Mutating an antibody Fv against human NEDD8

NEDD8 is a small ubiquitin-like protein, here the human one. The site of interest takes in a face of its beta sheet and its C-terminal tail.

Target sequence: MLIKVKTLTGKEIEIDIEPTDKVERIKERVEEKEGIPPQQQRLIYSGKQMNDEKTAADYKILGGSVLHLVLALRGG

Starting Fv: VH: QITLKESGPTLVKPTQTLTLTCTFSGFSLDDLDLGVSWIRQPPGKALEWLASIDALDEKYYNPSLKSRLTVTKDTSKNQVVLTMTNMDPVDTATYYCARVTRRGFDYWGQGTLVTVSS VL: DIQMTQSPSSLSTSVGDRVTITCRASQDIYNNLAWYQQKPGKAPKLLIYDASKLYSGVASRFSGSGSGTDFTFTISSLQPEDVATYFCQQRWGDSFTFGQGTKLEIK

This is the structural model for those sequences.
Amino acid sequence: MLIKVKTLTGKEIEIDIEPTDKVERIKERVEEKEGIPPQQQRLIYSGKQMNDEKTAADYKILGGSVLHLVLALRGG
Amino acid sequence: QITLKESGPTLVKPTQTLTLTCTFSGFSLDDLDLGVSWIRQPPGKALEWLASIDALDEKYYNPSLKSRLTVTKDTSKNQVVLTMTNMDPVDTATYYCARVTRRGFDYWGQGTLVTVSS
Amino acid sequence: DIQMTQSPSSLSTSVGDRVTITCRASQDIYNNLAWYQQKPGKAPKLLIYDASKLYSGVASRFSGSGSGTDFTFTISSLQPEDVATYFCQQRWGDSFTFGQGTKLEIK
């Protein structure tokens, strides 16, 4: 399913994921497109920061869902 | 104009709890890439980061001081509050609040000197 | 816990001279280093972020370089208003740690 990841600069990227994909995998797809390491990524959906160990299905993410990318205030 | 200002007691006794308030303007903690940090500097010594809080209510603490520190925010009042327990004379320092971004601490308050003595 | 060691601890030089200050991290911090200027009785001012990027409104005579563990801060031509203490700061680990500072004076 296609979802959108929106940065605070307004850039939107599309990534193709499965409902069973962990958030960690979603961050890896973001890295492939944006060059941002997963440990610097915070993904926000429905006002909540997503946990790496949970799946897209756990957050009820559907095709066309918009995730927000916020970069960590620290490097590590 | 972005400004930050520290307020609270300037004199505390050993073992007491210090509570400092940072009141800021010109930005909001509704902005997801911003946070506020507390940094202290003993007279004539290096800066020491204490704690940070960001727009997502994530809290970060200096590991050596974590058991003594609590940071909270009130986004509607543009305030961040630091609480530090069990104050000791070695904690005498100027306490700063600063805006934190992924670039660093880009705006600082003027600082407030807190003296810990009996 | 990442320790930051600055060198030298103090420096006295002349207006127009090139100034070099170094900072060493106890482990790899990649480019996660900032430089600050602090004048007596004032809060620090951010000069350089990401090891080498000039913060907005900062004079071009200031520069930074390095990555990993070894970093350098340079003032290309010292001005009278540059008298201050300079700090490096890492932002990679679980904490923000500062160097002990370098006090810069004019002869």

Numbering is sequential along each chain; binder residues carry VH or VL, and unprefixed residues are NEDD8's. The site comprises a hydrophobic patch (L8, I44, V70), polar neighbours (Q39, Q40, R42, Q49) and the tail, L71 through G76. All structures and binding outcomes here are computer predictions, not measurements.

Round 1 tries VH L56Q/E58T with VL R91T on the starting Fv, which has no reliable placement on NEDD8 and so no contacts to describe. I'd call this set neutral for predicted binding. It is just as poorly placed, and the start remains the current lead.

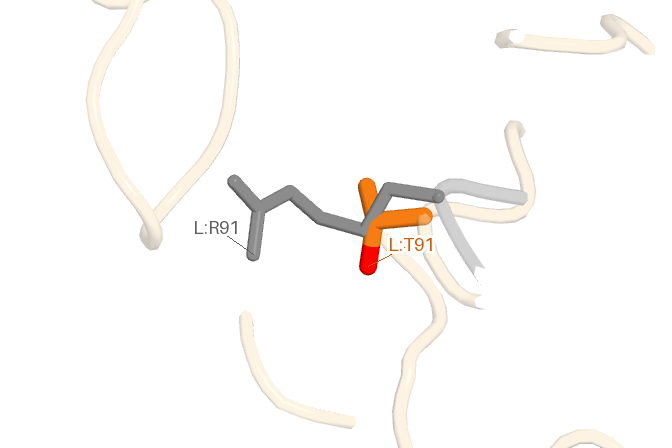
VL R91T, with the old binder overlaid on the new pose and no target residue near enough to draw; close-ups show old side chains gray, new ones orange and target residues blue. Throughout, dashed lines are the polar contacts of just the one model drawn; the text counts only contacts that most of the models share.

Round 2 again has no established contacts to work from. Introduce VH R103K with VL R91Y/G93S and what you get is no shift in predicted binding. The Fv still finds no convincing position, and the mutations are dropped.

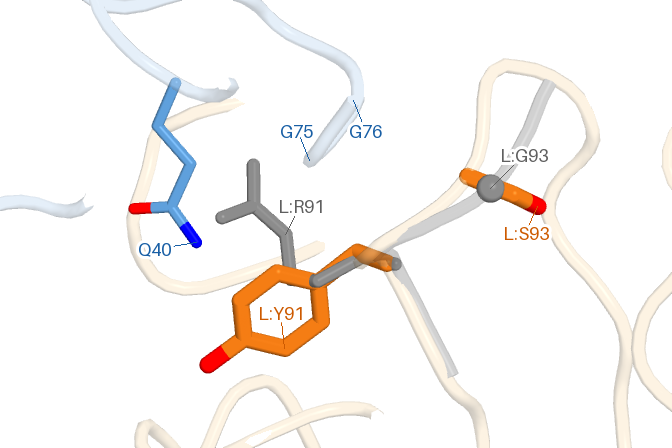
VL R91Y/G93S near NEDD8 Q40, G75 and G76, with the old binder overlaid on the new pose.

Round 3 puts VH D33E/V100E and VL R91Y/F96L into the same unplaced Fv. This variant is a stronger predicted binder and becomes the current lead. VH E100, in CDR-H3, lies against L73 and forms a salt bridge with R74, while VL L96 packs against R74 and VH E33 reaches L8. VL Y91 only grazes L73 through G75. Pairing an acid with the tail's arginine plausibly anchors the complex, though no mutation is isolated, and VL R91Y was not enough in round 2.

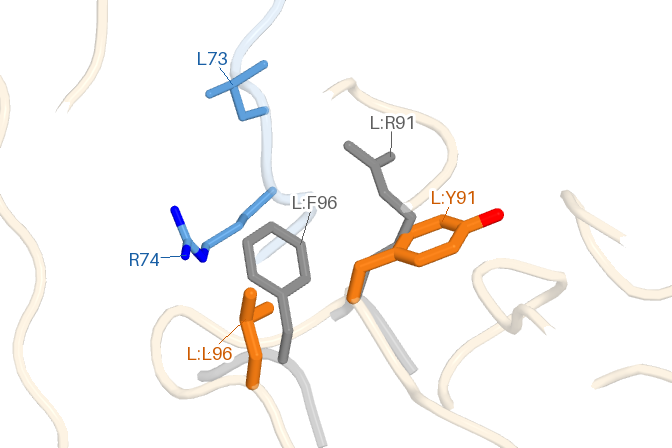
VL R91Y/F96L beside NEDD8 L73 and R74.

Round 4 makes VH R102I, replacing a CDR-H3 arginine that lies along L71, A72 and L73. I'd call it a heavy loser for predicted binding, and it is discarded. No dependable pose survives. Although those target residues are hydrophobic, a short, branched isoleucine probably lacks the reach and hydrogen-bonding ability to follow an extended tail.

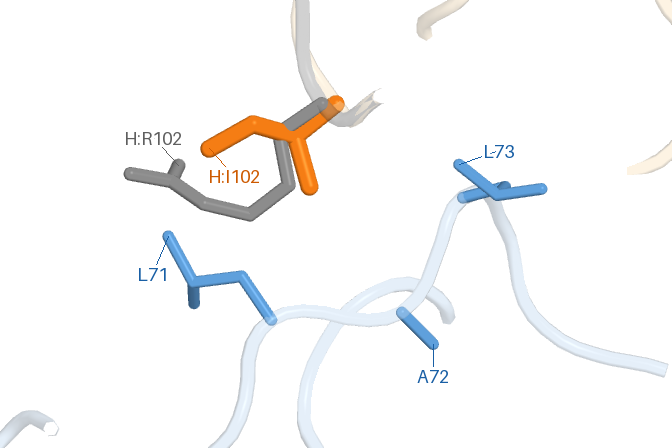
VH R102I near NEDD8 L71, A72 and L73, with the old binder overlaid on the new pose.

Round 5 changes VH E33, which touches L8, VH E100, which holds L73 and R74, and VL L96, also against R74. Introduce VH E33D/E100V with VL L96W and you get a steep decline in predicted binding, so the lead stands. The placement becomes uncertain again. Losing the salt bridge is a likely cause, but a bulky tryptophan could also crowd R74.

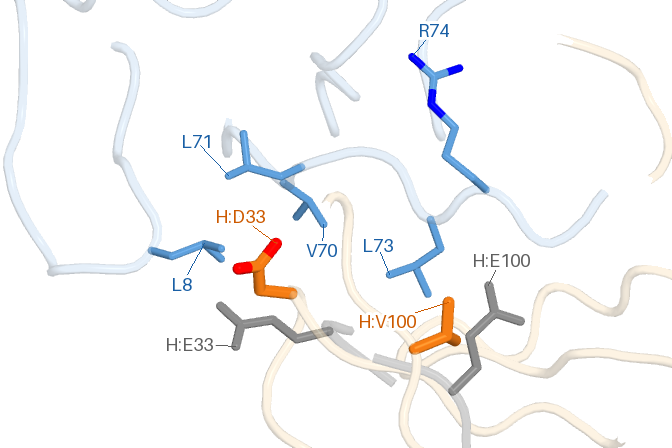
VH E33D/E100V with NEDD8 L8, V70, L71, L73 and R74.

Round 6 tests VL N32L in CDR-L1, where the asparagine just brushes G75. The variant is about level with the current lead in predicted binding and is not kept. Leucine makes equally light contact, and a new backbone hydrogen bond between VL Y91 and G75 brings no evident benefit.

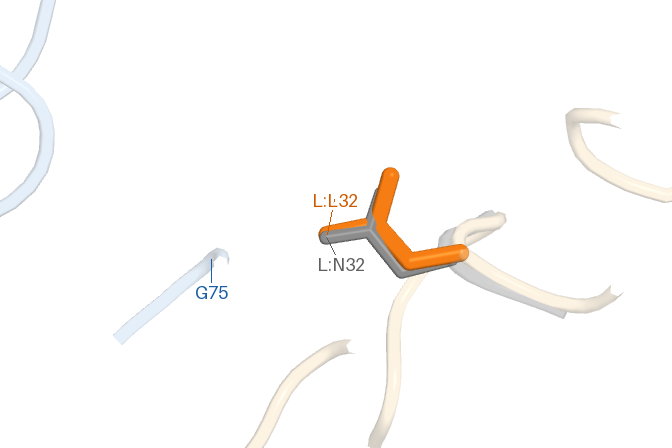
VL N32L beside NEDD8 G75.

Round 7 pairs VL N32F, at that same position near G75, with VH D30T, which has no lasting target contact to lose. I'd call the pair a winner for predicted binding, and it becomes the lead. VL F32 packs against G75, the VL Y91 bond to G75 appears again, and the VH L32 backbone hydrogen-bonds to R42. VH T30 stays clear of the target. I suspect a flat ring covers glycine's exposed backbone better than leucine does, though an indirect effect of the threonine remains possible.

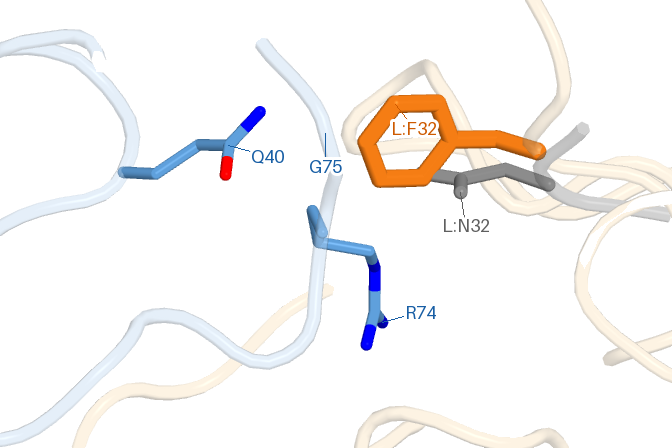
VL N32F with NEDD8 Q40, R74 and G75.

Round 8 concerns VH R103 and VL S95, neither in steady contact, and VL G93, which skims R74. Introduce VH R103K with VL G93S/S95A and you get a slight improvement in predicted binding, so all three carry forward. The new residues engage NEDD8 no more than the old, and the VH L32 bond to R42 is lost. The contacts don't explain this gain.

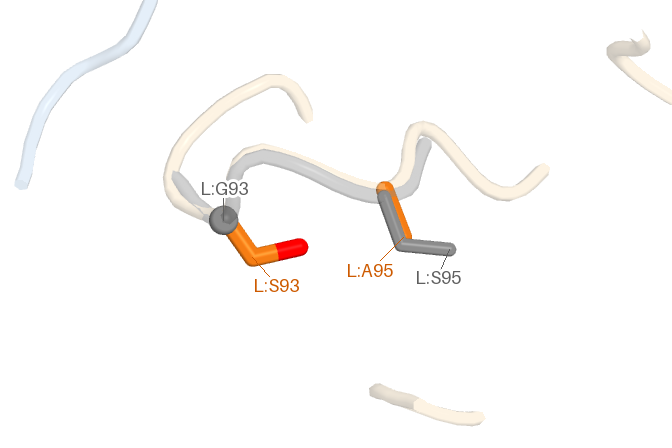
VL G93S/S95A, with no target residue near enough to draw.

Round 9 combines VH E33D and VL F32N, whose old side chains rest on L8 and G75 respectively. This variant is a weaker predicted binder than the current lead and is dropped. VH D33 still meets L8 and VH L56 picks up V70, but VL N32 hardly reaches G75. Losing the ring is the simplest reading, although the shorter acid may contribute.

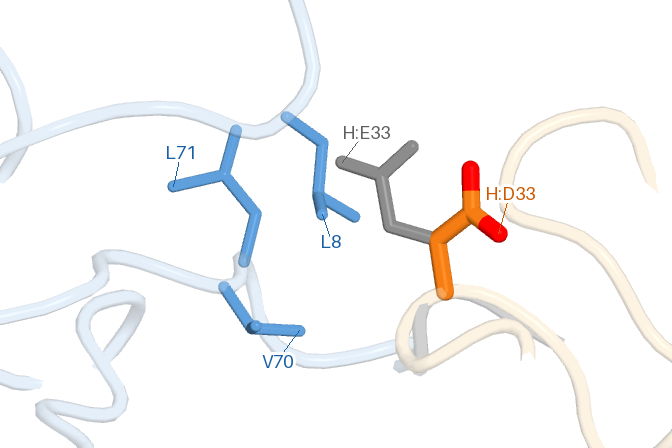
VH E33D near NEDD8 L8, V70 and L71.

Round 10 makes VH E58H/R102Q and VL Y91L/D94S. VH E58 lightly touches R42 and Q49, while VH R102 lies on L71 and L73 and hydrogen-bonds to the A72 backbone. The backbones of VL Y91 and VL D94 bond to G75 and R74 respectively. I'd call this set a major loser for predicted binding, and the lead is unchanged. The Fv loses its defined position. Removing the arginine could suffice, as in round 4, but the other mutations may add to the damage.

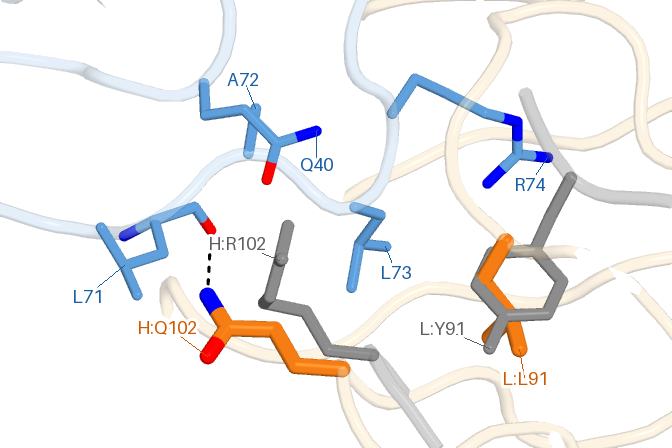
VH R102Q and VL Y91L with NEDD8 Q40 and L71 through R74.

Round 11 replaces both CDR-H3 residues that grip L71 through R74. Introduce VH E100W/R102S and what you get is a sharp fall in predicted binding, so neither is kept. No credible pose remains, presumably because tryptophan cannot pair with the charge of R74 and serine is too short to lie along the tail.

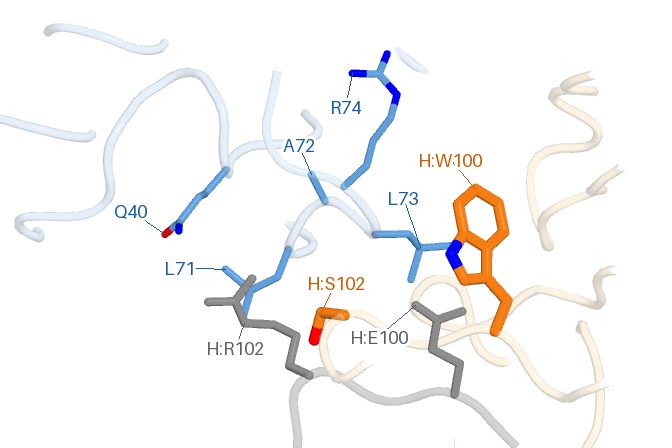
VH E100W/R102S with NEDD8 Q40 and L71 through R74.

Round 12 brings VH E33P/T101D and VL F32D/S93A. Beforehand, VH E33 sits on L8 and VL F32 on G75, while VH T101 and VL S93 graze L73 and R74 respectively. The variant is predicted to bind more weakly than the current lead and is set aside. VH P33 keeps L8, but VL D32 lets go of G75. Also gone are the VL Y91 bond to G75, the VH D54 salt bridge with R42 and VH L56 packing against I44. New contacts with L73 and Q40 apparently fail to compensate.

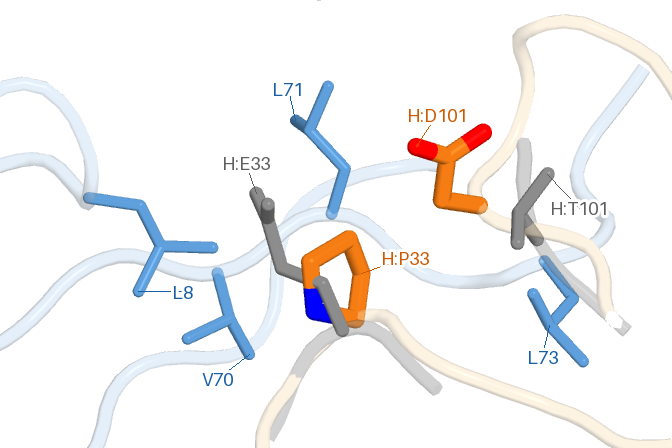
VH E33P/T101D near NEDD8 L8, V70, L71 and L73.

Round 13 tries VH E33L/L56Q/E58Q with VL W92Q. In the lead, VH E33 meets L8, VH L56 covers R42 and I44, and VH E58 brushes R42 and Q49. VL W92 holds G75 and G76 through both packing and backbone hydrogen bonds. I'd call the combination a big loser for predicted binding, and it is rejected. The pose shifts: both new VH glutamines bond to the L71 backbone, VH L33 leaves L8, and R42 trades its salt bridge with VH D54 for one with VL D94. VL Q92 keeps the backbone bonds but loses the packing. The new polar contacts seem a poor exchange for the nonpolar cover over I44 and the glycines.

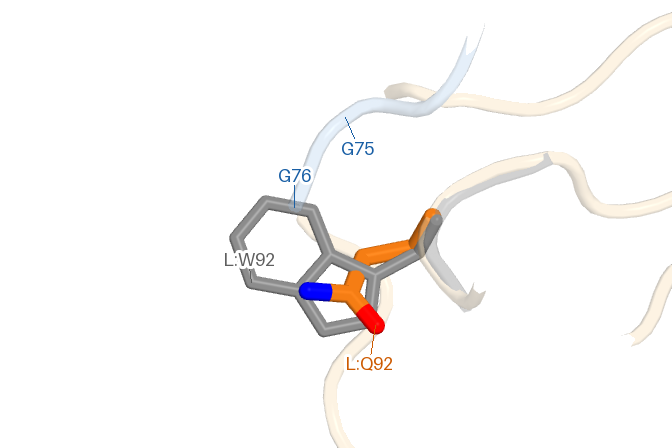
VL W92Q beside NEDD8 G75 and G76, with the old binder overlaid on the new pose.

Round 14 alters VH E100, the partner of L73 and R74, plus VL F32 and VL Y91, both on G75. Introduce VH E100V with VL F32N/Y91T and you get a large drop in predicted binding, leaving the lead in place. The complex is no longer well defined. VL F32N left a pose standing in round 9, so I suspect the missing salt bridge, without excluding VL Y91T.

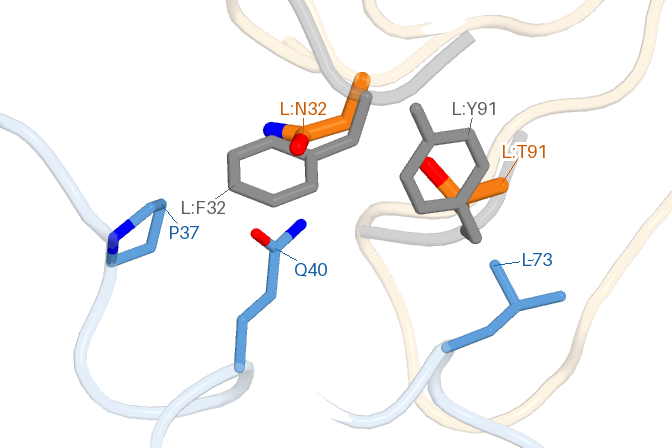
VL F32N/Y91T near NEDD8 P37, Q40 and L73, with the old binder overlaid on the new pose.

Round 15 makes VL F32N/W92F/S93G/D94N. The two old rings pack against G75, the tryptophan also covering G76, while the serine skims R74 and the aspartate's backbone bonds to it. This variant is a weaker predicted binder than the current lead and is not retained. The backbone bonds at VL positions 92 and 94 persist, but VL F92 packs against G75 alone, VL N32 merely brushes Q40, and the VL Y91 bond disappears. Reduced aromatic cover probably outweighs the contacts gained with R42 and A72.

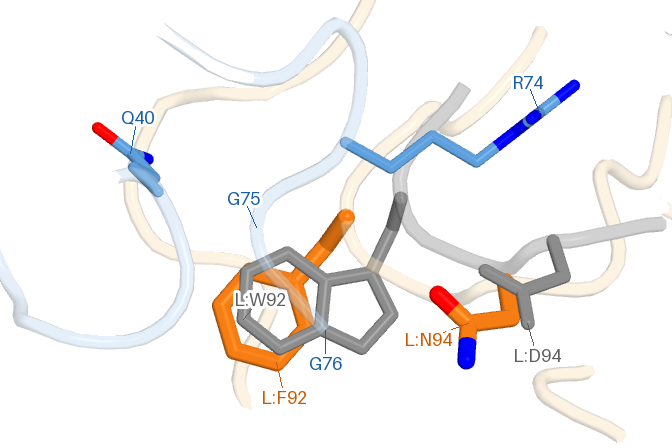
VL W92F/D94N with NEDD8 Q40, R74, G75 and G76.

Round 16 tests VL N31K, at a CDR-L1 position with no persistent target contact. I'd call it neutral for predicted binding, and the lead keeps its asparagine. The lysine doesn't engage NEDD8 either, which may be why little changes, despite added VH contacts with L8, V70 and L71.

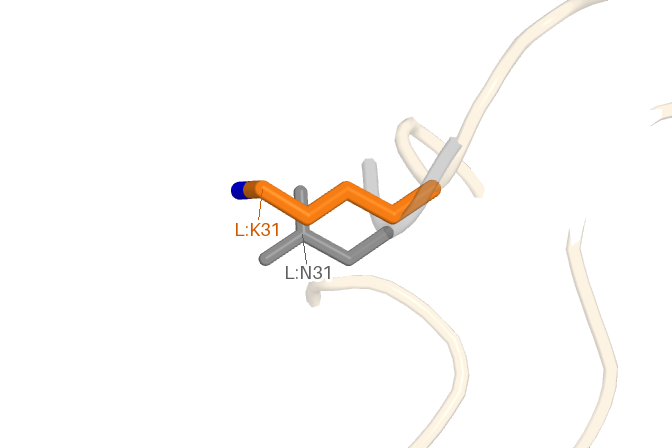
VL N31K, with no target residue near enough to draw.

Round 17 moves to neighbouring VL Y30, also without a steady partner. Introduce VL Y30E and what you get is a slight improvement in predicted binding, making this the lead. The glutamate just reaches Q40, and VH E33 gains a hydrogen bond to the L71 backbone. That bond also appeared in round 16 without benefit, so the cause is unclear.

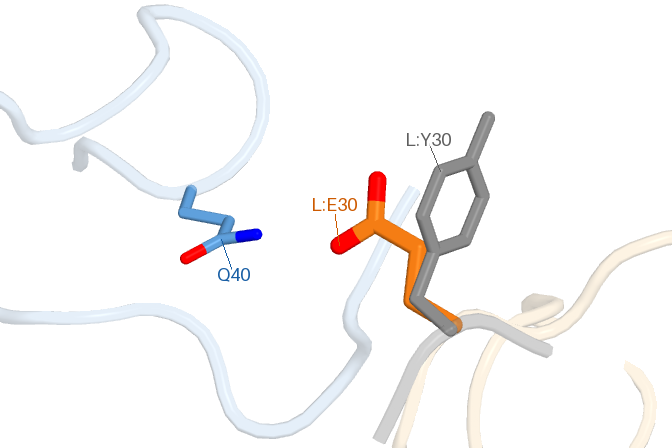
VL Y30E beside NEDD8 Q40.

The best design overall is this one, carrying VH D30T/D33E/V100E/R103K and VL Y30E/N32F/R91Y/G93S/S95A/F96L. It is predicted to bind far better than the start, though confidence in its interface is only moderate.

Final Fv: VH: QITLKESGPTLVKPTQTLTLTCTFSGFSLTDLELGVSWIRQPPGKALEWLASIDALDEKYYNPSLKSRLTVTKDTSKNQVVLTMTNMDPVDTATYYCARETRKGFDYWGQGTLVTVSS VL: DIQMTQSPSSLSTSVGDRVTITCRASQDIENFLAWYQQKPGKAPKLLIYDASKLYSGVASRFSGSGSGTDFTFTISSLQPEDVATYFCQQYWSDALTFGQGTKLEIK

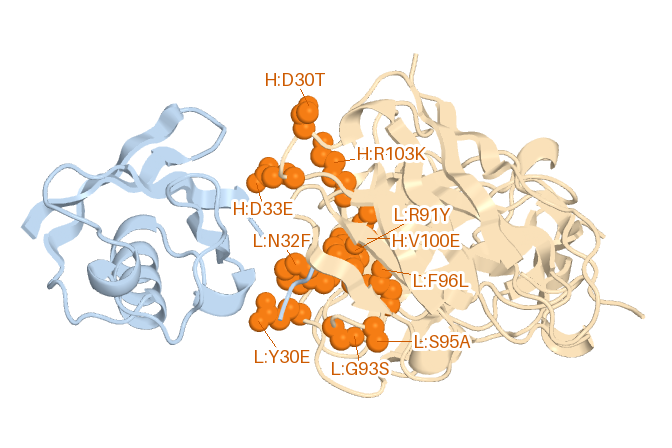
The whole final complex, with NEDD8 pale blue, the Fv pale orange and side chains that differ from the start as orange spheres.

The predictions favor a binder that holds NEDD8's tail along its length. That means arginine at VH 102, lying on L71 and bonding to the A72 backbone, and glutamate at VH 100, touching L73 and pairing with R74. VH S52, VH Y60 and VL L96 also surround R74. At the tip, the backbone of VL 91 to 94 hydrogen-bonds to R74, G75 and G76, while aromatic side chains, VL F32 and VL W92, cover the glycines. On the sheet, the favored arrangement has VH L32, VH E33 and VH L56 over the hydrophobic patch and an acid, VH D54, opposite R42.

They argue against shortening VH R102, removing the VH E100 charge, or swapping the glycine-covering rings and VH L56 for polar residues. Only the first of those warnings rests on a single mutation; the others are inferred from combinations. Extra contacts elsewhere do not reliably improve predicted binding, so the grip on the tail is the thing to preserve.